# Fitting a minibinder to a sulfurase

A lone arginine stands out among the aspartates and small hydrophobic side chains of this binding site. It belongs to our target, a sulfurase from Actinomycetota, which is paired here with a helical minibinder of 71 residues.

Target sequence: MPIVVALHVAPAHRSPMVPVDEVEAVAGRGLVGDRFFGARHRHVTVQTADDLASAARRLGRDVPAPRTRRNVTLDHGPLPTAPGSRLRLAGLDLEVVRVAAPCRIMDDELGPGGKIALIRRGGVVCRLLDSGVVRLGDPCDLEPPNEDRLF

Starting binder: RFNQARLKAILERIKENGHSYPLSLLIDMLERIRRQAKKGDDPESREIAAEAAEYQRKYRKERREAQARQQ

Every structure and binding verdict below comes from computation, with no measurements behind it. Each candidate modifies the incumbent, the best design so far, and is judged against it. Substituted residues always belong to the binder, and the partners they touch belong to the target.

## Candidate 1

What comes of changing tyrosine 21 to phenylalanine and leucine 25 to glutamate? Tyr21, in a loop, rests against target Ala49 and Asp75, while Leu25, in helix 2, also meets Ala49.

Prediction: Affinity is computed to be much lower. Phe21 keeps both partners and adds Val5, but Glu25 only grazes Val5, Ala6 and Ala65. A carboxylate in such nonpolar surroundings is the likelier problem.

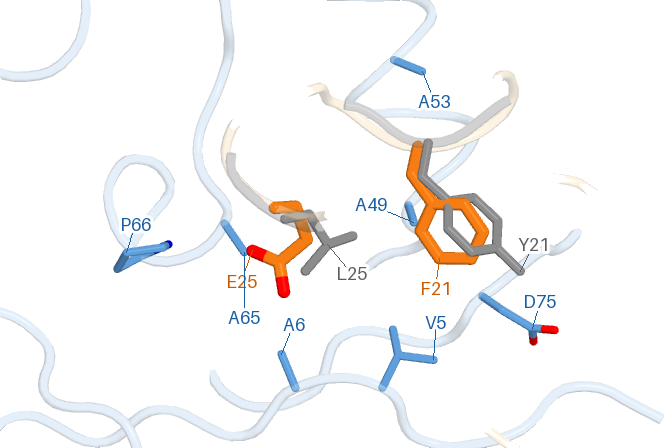
Tyrosine 21 to phenylalanine and leucine 25 to glutamate near target Val5, Ala49 and Asp75, with old side chains gray, new ones orange and target residues blue. These views use one predicted model apiece and draw its polar contacts as dashes; the text counts only contacts that most of the models share.

## Candidate 2

How does the loop respond to tyrosine 21 to histidine and proline 22 to methionine? Tyr21 touches Ala49 and Asp75, and Pro22 nestles against Ala49, Leu52 and Ala53 on a target helix.

Prediction: The pair is computed to be strongly unfavorable. His21 meets Ala49 and Ala53, hydrogen bonding to the former's backbone, while Met22 retains only Ala49. The binder shifts, and its Ser24 loses target Asp62 and Pro64. Proline's rigid ring may help position this loop.

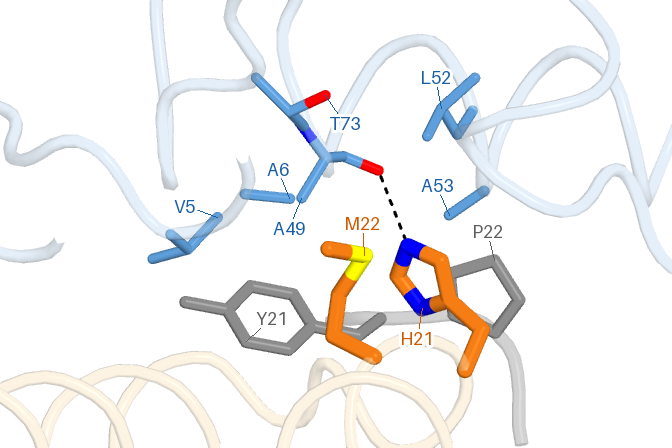
Tyrosine 21 to histidine and proline 22 to methionine near target Ala49, Leu52 and Ala53, with the old binder laid onto the new pose.

## Candidate 3

What if helix 1 takes arginine 6 to phenylalanine and alanine 9 to leucine? Arg6 lies against Gly137 and the like-charged Arg135, and forms a salt bridge with Asp138. Ala9 just brushes Ile3.

Prediction: Modelled affinity is far lower. Leu9 settles against Ile3 and binder Gln70 bonds to the target's Gly60 backbone, but Phe6 finds no lasting partner. Losing the arginine's contacts probably outweighs those gains.

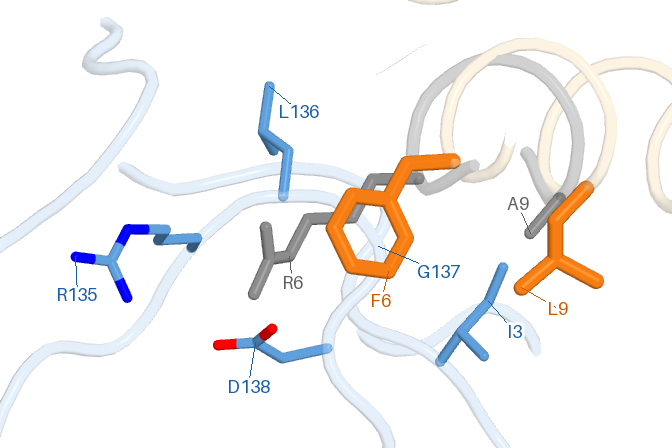
Arginine 6 to phenylalanine and alanine 9 to leucine beside target Ile3, Arg135 and Asp138.

## Candidate 4

How about isoleucine 10 to glutamate with leucine 25 to glutamine? Ile10, in helix 1, covers Leu136 and Gly137, and Leu25 touches Ala49.

Prediction: This is computed to be highly unfavorable, and the binder cannot be placed reliably. Making two hydrophobic contacts polar plausibly removes much of the reward for burying this face.

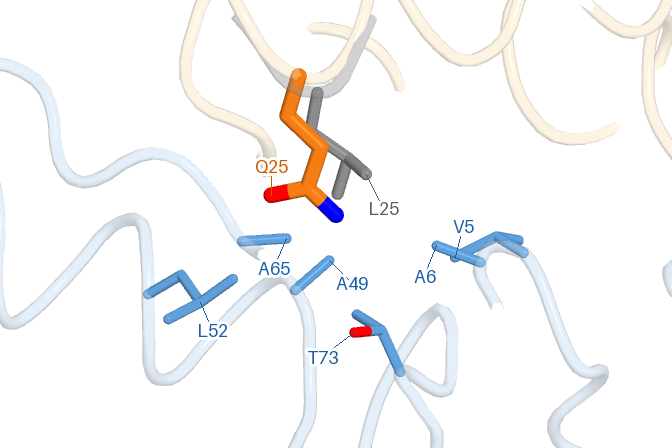
Leucine 25 to glutamine near target Val5 and Ala49, with the variant laid onto the earlier pose.

## Candidate 5

What follows from histidine 19 to glycine in helix 1 and leucine 30 to threonine in helix 2? Neither original residue touches the target consistently.

Prediction: Computed affinity is higher, and both substitutions enter the incumbent. The new residues also lack stable partners, though binder Gln36 now packs against target Asp21. The contacts do not really explain the gain.

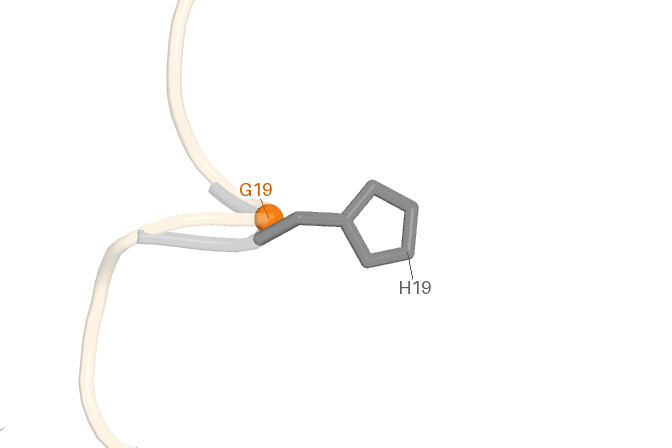
Histidine 19 to glycine, with no target residue close enough to draw.

## Candidate 6

What happens in helix 2 with leucine 25 to methionine and methionine 29 to isoleucine? Leu25 leans on Ala49, and Met29 on Val5 in a target strand.

Prediction: Expected affinity is much lower. Met25 reaches Val5 and Ala49, and Ile29 still meets Val5, so no lost partner accounts for it. Side-chain shape may matter here as well as hydrophobicity.

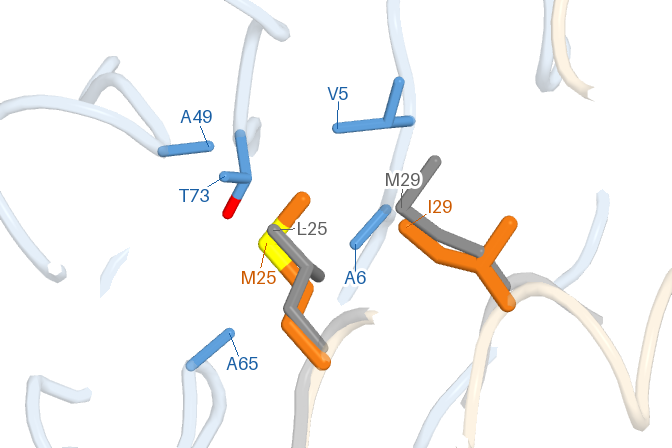
Leucine 25 to methionine and methionine 29 to isoleucine facing target Val5 and Ala49.

## Candidate 7

Where do arginine 6 to serine and isoleucine 10 to phenylalanine lead? Arg6 now runs along target Arg135 through Asp138, hydrogen bonding to the Leu136 backbone. Ile10 sits on Leu136 and Gly137.

Prediction: The combination is computed to be very unfavorable. Ser6 makes no persistent contact, and Phe10 turns to Ile3 and Val5. Letting go of the target loop around Gly137 is the probable cost.

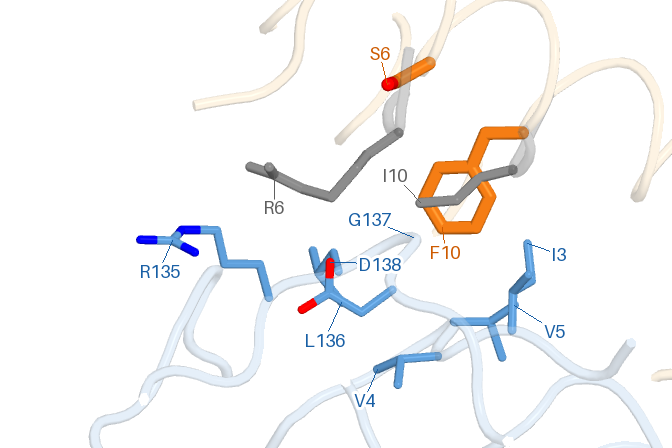
Arginine 6 to serine and isoleucine 10 to phenylalanine among target Ile3, Val5, Leu136 and Gly137.

## Candidate 8

Does it matter if we change aspartate 28 to glutamate in helix 2 and arginine 60 to lysine in helix 3? Neither has a regular target partner, and both charges are preserved.

Prediction: The pair is computed to be favorable and is carried forward. Glu28 hydrogen bonds to His8, while Lys60 stays unengaged. Glutamate's extra methylene probably supplies the reach that aspartate lacks, although the lysine could contribute too.

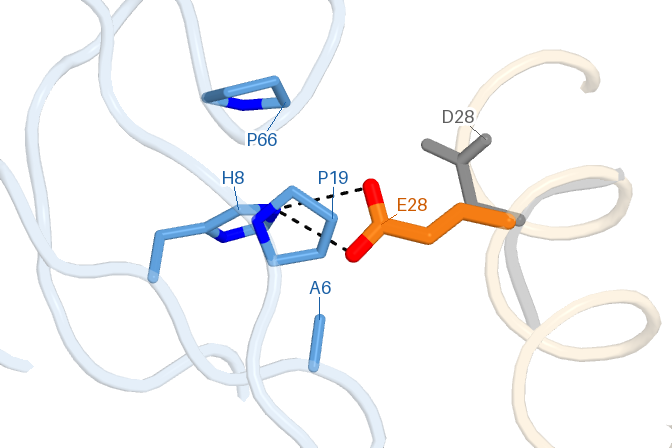
Aspartate 28 to glutamate near target His8 and Pro19.

## Candidate 9

What about serine 20 to glycine and glutamine 36 to asparagine? Ser20, ending helix 1, skims Ala53, and Gln36 in helix 2 rests on Asp21.

Prediction: Modelled affinity is about the same, so the incumbent stays. Gly20 lightly touches Ala49 and Ala53, and Asn36 hydrogen bonds to Asp21. Either amide seems to suit that aspartate.

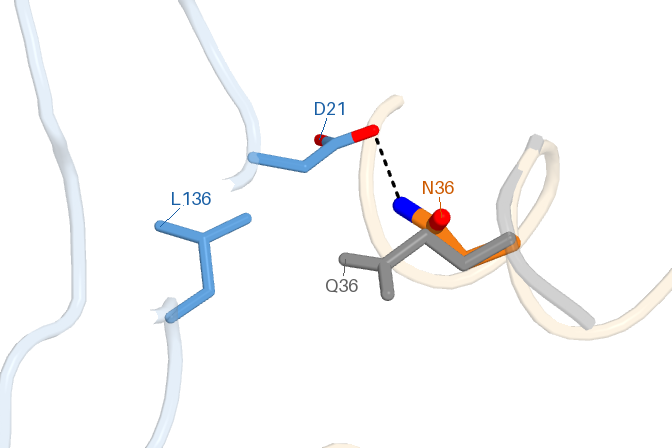
Glutamine 36 to asparagine beside target Asp21 and Leu136.

## Candidate 10

How do isoleucine 10 to leucine and arginine 32 to isoleucine fare? Ile10 contacts Leu136 and Gly137. Arg32, in helix 2, lies against Pro19 and Leu136 and forms a salt bridge with Asp21.

Prediction: Computed affinity is lower. Leu10 meets Val5 and Gly137, and Ile32 keeps only Leu136. Binder Arg35 picks up a salt bridge to target Asp21, and binder Tyr21 bonds to Asp75, but these apparently fail to make up for the lost contacts.

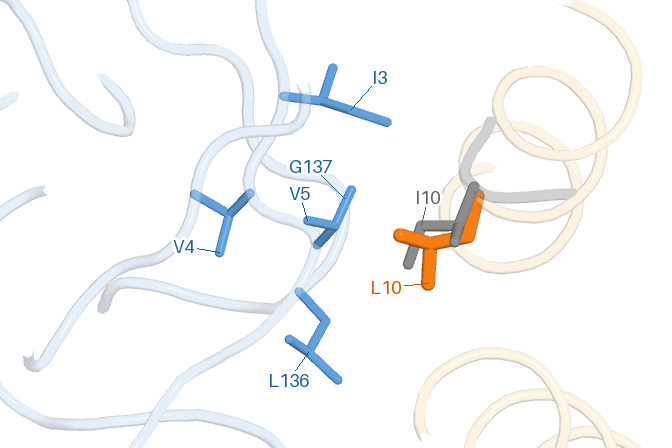
Isoleucine 10 to leucine near target Val5, Leu136 and Gly137.

## Candidate 11

What if tyrosine 21 to phenylalanine comes with arginine 63 to leucine? Tyr21 lies on Ala49 and Asp75, whereas Arg63 in helix 3 has no settled target contact.

Prediction: The change is computed to be roughly neutral and is not kept. Phe21 holds both partners and Leu63 has none, though binder Ser24 loses its backbone hydrogen bond to Asp62. The tyrosine hydroxyl looks dispensable, which points to Glu25 as the trouble in candidate 1.

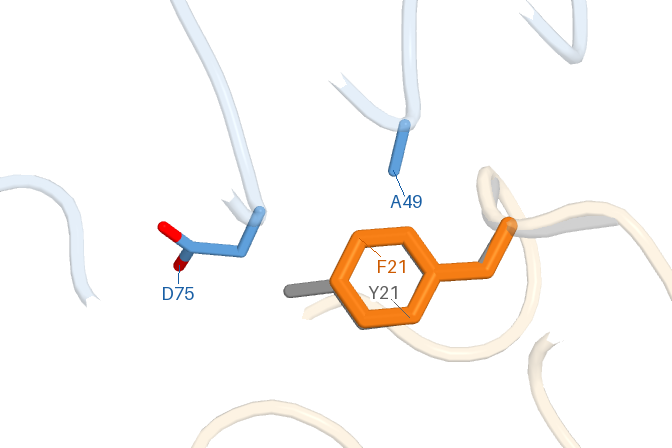
Tyrosine 21 to phenylalanine beside target Ala49 and Asp75.

## Candidate 12

What is the effect of tyrosine 21 to isoleucine plus glutamate 28 to aspartate? The Tyr21 ring meets Ala49 and Asp75, and Glu28 bonds to His8.

Prediction: Affinity is expected to be lower. Neither new residue engages the target steadily, and binder Ser24 loses Pro64 and its backbone bond to Asp62. Both replacements may simply be too short.

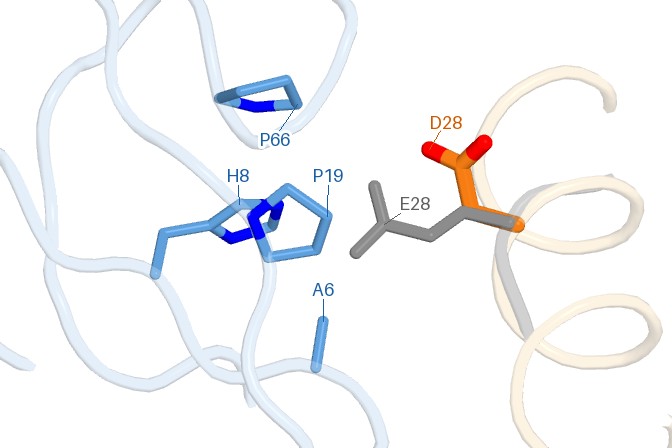
Glutamate 28 to aspartate near target His8 and Pro19.

## Candidate 13

How does the design take alanine 9 to tryptophan and glutamate 28 to threonine? Ala9 scarcely reaches Ile3, while Glu28 has its hydrogen bond to His8.

Prediction: Together they are computed to be strongly unfavorable. Trp9 presses on Ile3 and binder Tyr21 bonds to Asp75, but Thr28 misses His8. Binder Arg6 also loses Gly137, and Ser24 its backbone bond to Asp62. The indole's bulk may compound the loss of His8 by disturbing the fit.

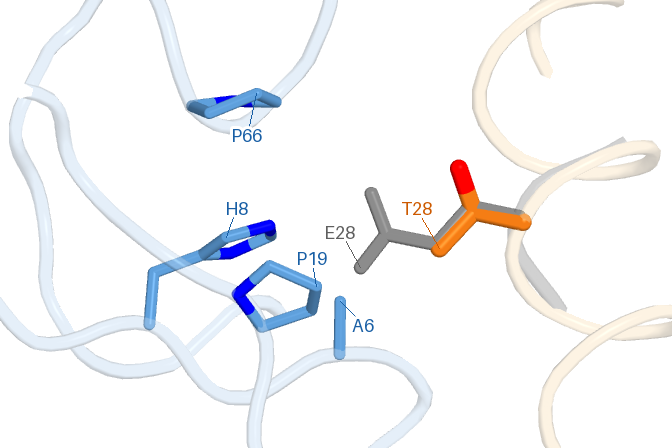
Glutamate 28 to threonine near target His8 and Pro66.

## Candidate 14

What do alanine 9 to valine and isoleucine 10 to leucine bring? Ala9 makes glancing contact with Ile3, and Ile10 covers Leu136 and Gly137.

Prediction: Computed affinity hardly moves, and the incumbent stands. Val9 meets Ile3, Leu10 adds Val5 to both existing partners, and binder Tyr21 bonds to Asp75. Leucine seems acceptable here, suggesting that candidate 10 suffers mainly from losing Arg32.

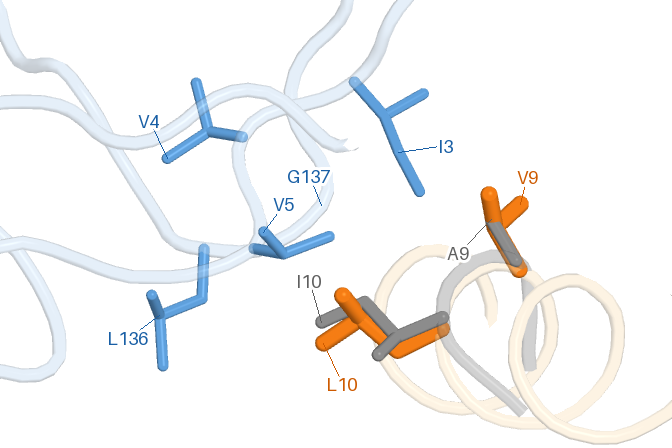
Alanine 9 to valine and isoleucine 10 to leucine among target Ile3, Val5 and Leu136.

## Candidate 15

What results from arginine 13 to phenylalanine and arginine 32 to histidine? Arg13, in helix 1, lies on Ile3, hydrogen bonds to the Met1 backbone and forms a salt bridge with Asp75. Arg32 pairs with Asp21 and touches Pro19 and Leu136.

Prediction: Modelled affinity is far lower, and no trustworthy binding arrangement emerges. Phenylalanine is uncharged and histidine mostly so, which probably forfeits both salt bridges.

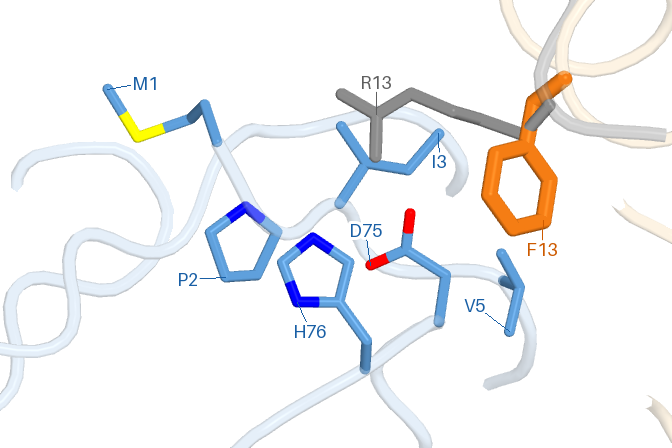
Arginine 13 to phenylalanine near target Met1, Ile3 and Asp75.

## Candidate 16

And arginine 13 to methionine with methionine 29 to tyrosine? Arg13 links Met1, Ile3 and Asp75, and Met29 rests on Val5.

Prediction: This pairing is computed to be highly unfavorable, leaving the binder's position uncertain. Methionine cannot reproduce arginine's polar bonds, and tyrosine might crowd Val5. Either could be responsible.

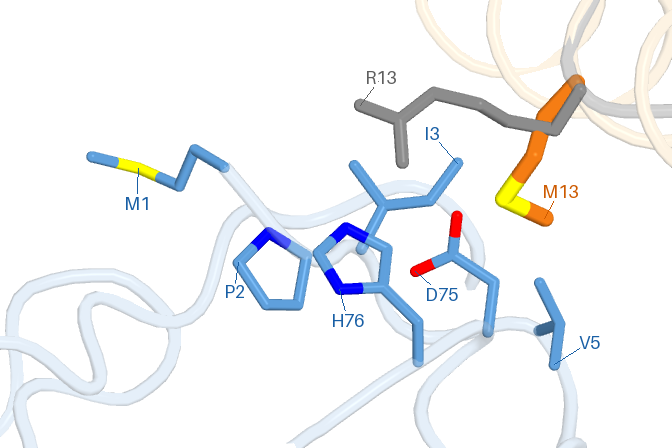
Arginine 13 to methionine near target Met1, Ile3 and Asp75, with the variant laid onto the earlier pose.

## Candidate 17

How do arginine 13 to asparagine and arginine 32 to methionine compare with the incumbent? Among their other contacts, these arginines pair with Asp75 and Asp21, respectively.

Prediction: Expected affinity is much lower. Asn13 touches Ile3 and hydrogen bonds to Asp75, and Met32 lies against Asp21 and Leu136. Both salt bridges and the Met1 bond disappear, and binder Arg6 slips off Gly137. Neutral contact with these aspartates seems a poor substitute for opposite charge.

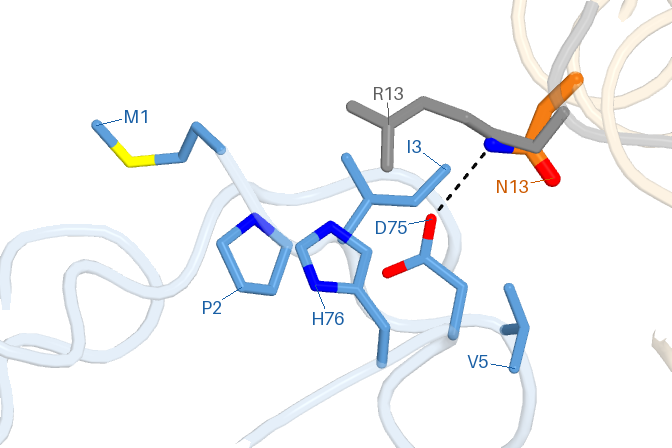
Arginine 13 to asparagine beside target Met1, Ile3 and Asp75.

## What this target wants

The best design is candidate 8, with predicted affinity far higher than the start and a confidently modelled interface. It carries histidine 19 to glycine, aspartate 28 to glutamate, leucine 30 to threonine and arginine 60 to lysine.

Final binder: RFNQARLKAILERIKENGGSYPLSLLIEMTERIRRQAKKGDDPESREIAAEAAEYQRKYKKERREAQARQQ

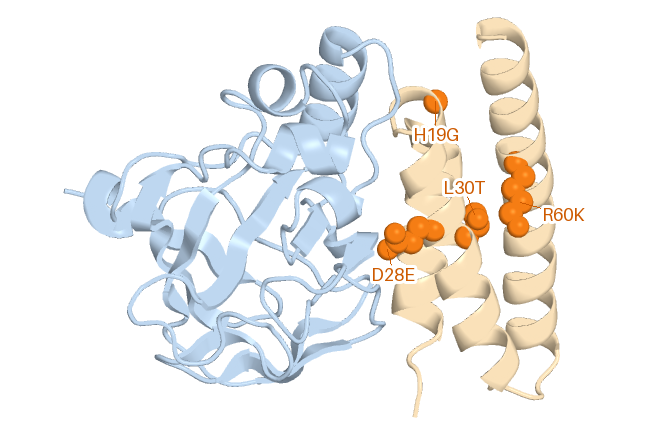
The final complex, with the target pale blue, the binder pale orange and side chains that differ from the start as orange spheres.

The predictions favor a closely fitted hydrophobic center. On the binder, that means isoleucine or leucine at position 10 against target Leu136 and Gly137, an aromatic ring at 21 and proline at 22 around target Ala49, and Leu25 and Met29 over target Val5.

Around that center they favor long, charged binder side chains: Arg13 for target Asp75, Arg32 for Asp21, Glu28 for His8, and Arg6 along the target's Arg135 to Gly137. Binder Ser24 adds hydrogen bonds to target Asp62, and position 36 appears to accept either amide. Gly19, Thr30 and Lys60 accompany the gains without an evident interface role.

Because the substitutions come in pairs, these individual preferences remain inferences. Taken together, the predictions argue against polar residues in the center, shorter side chains at 28 and neutral replacements for Arg6, Arg13 or Arg32. Even conservative hydrophobic swaps at 25 and 29 deserve caution.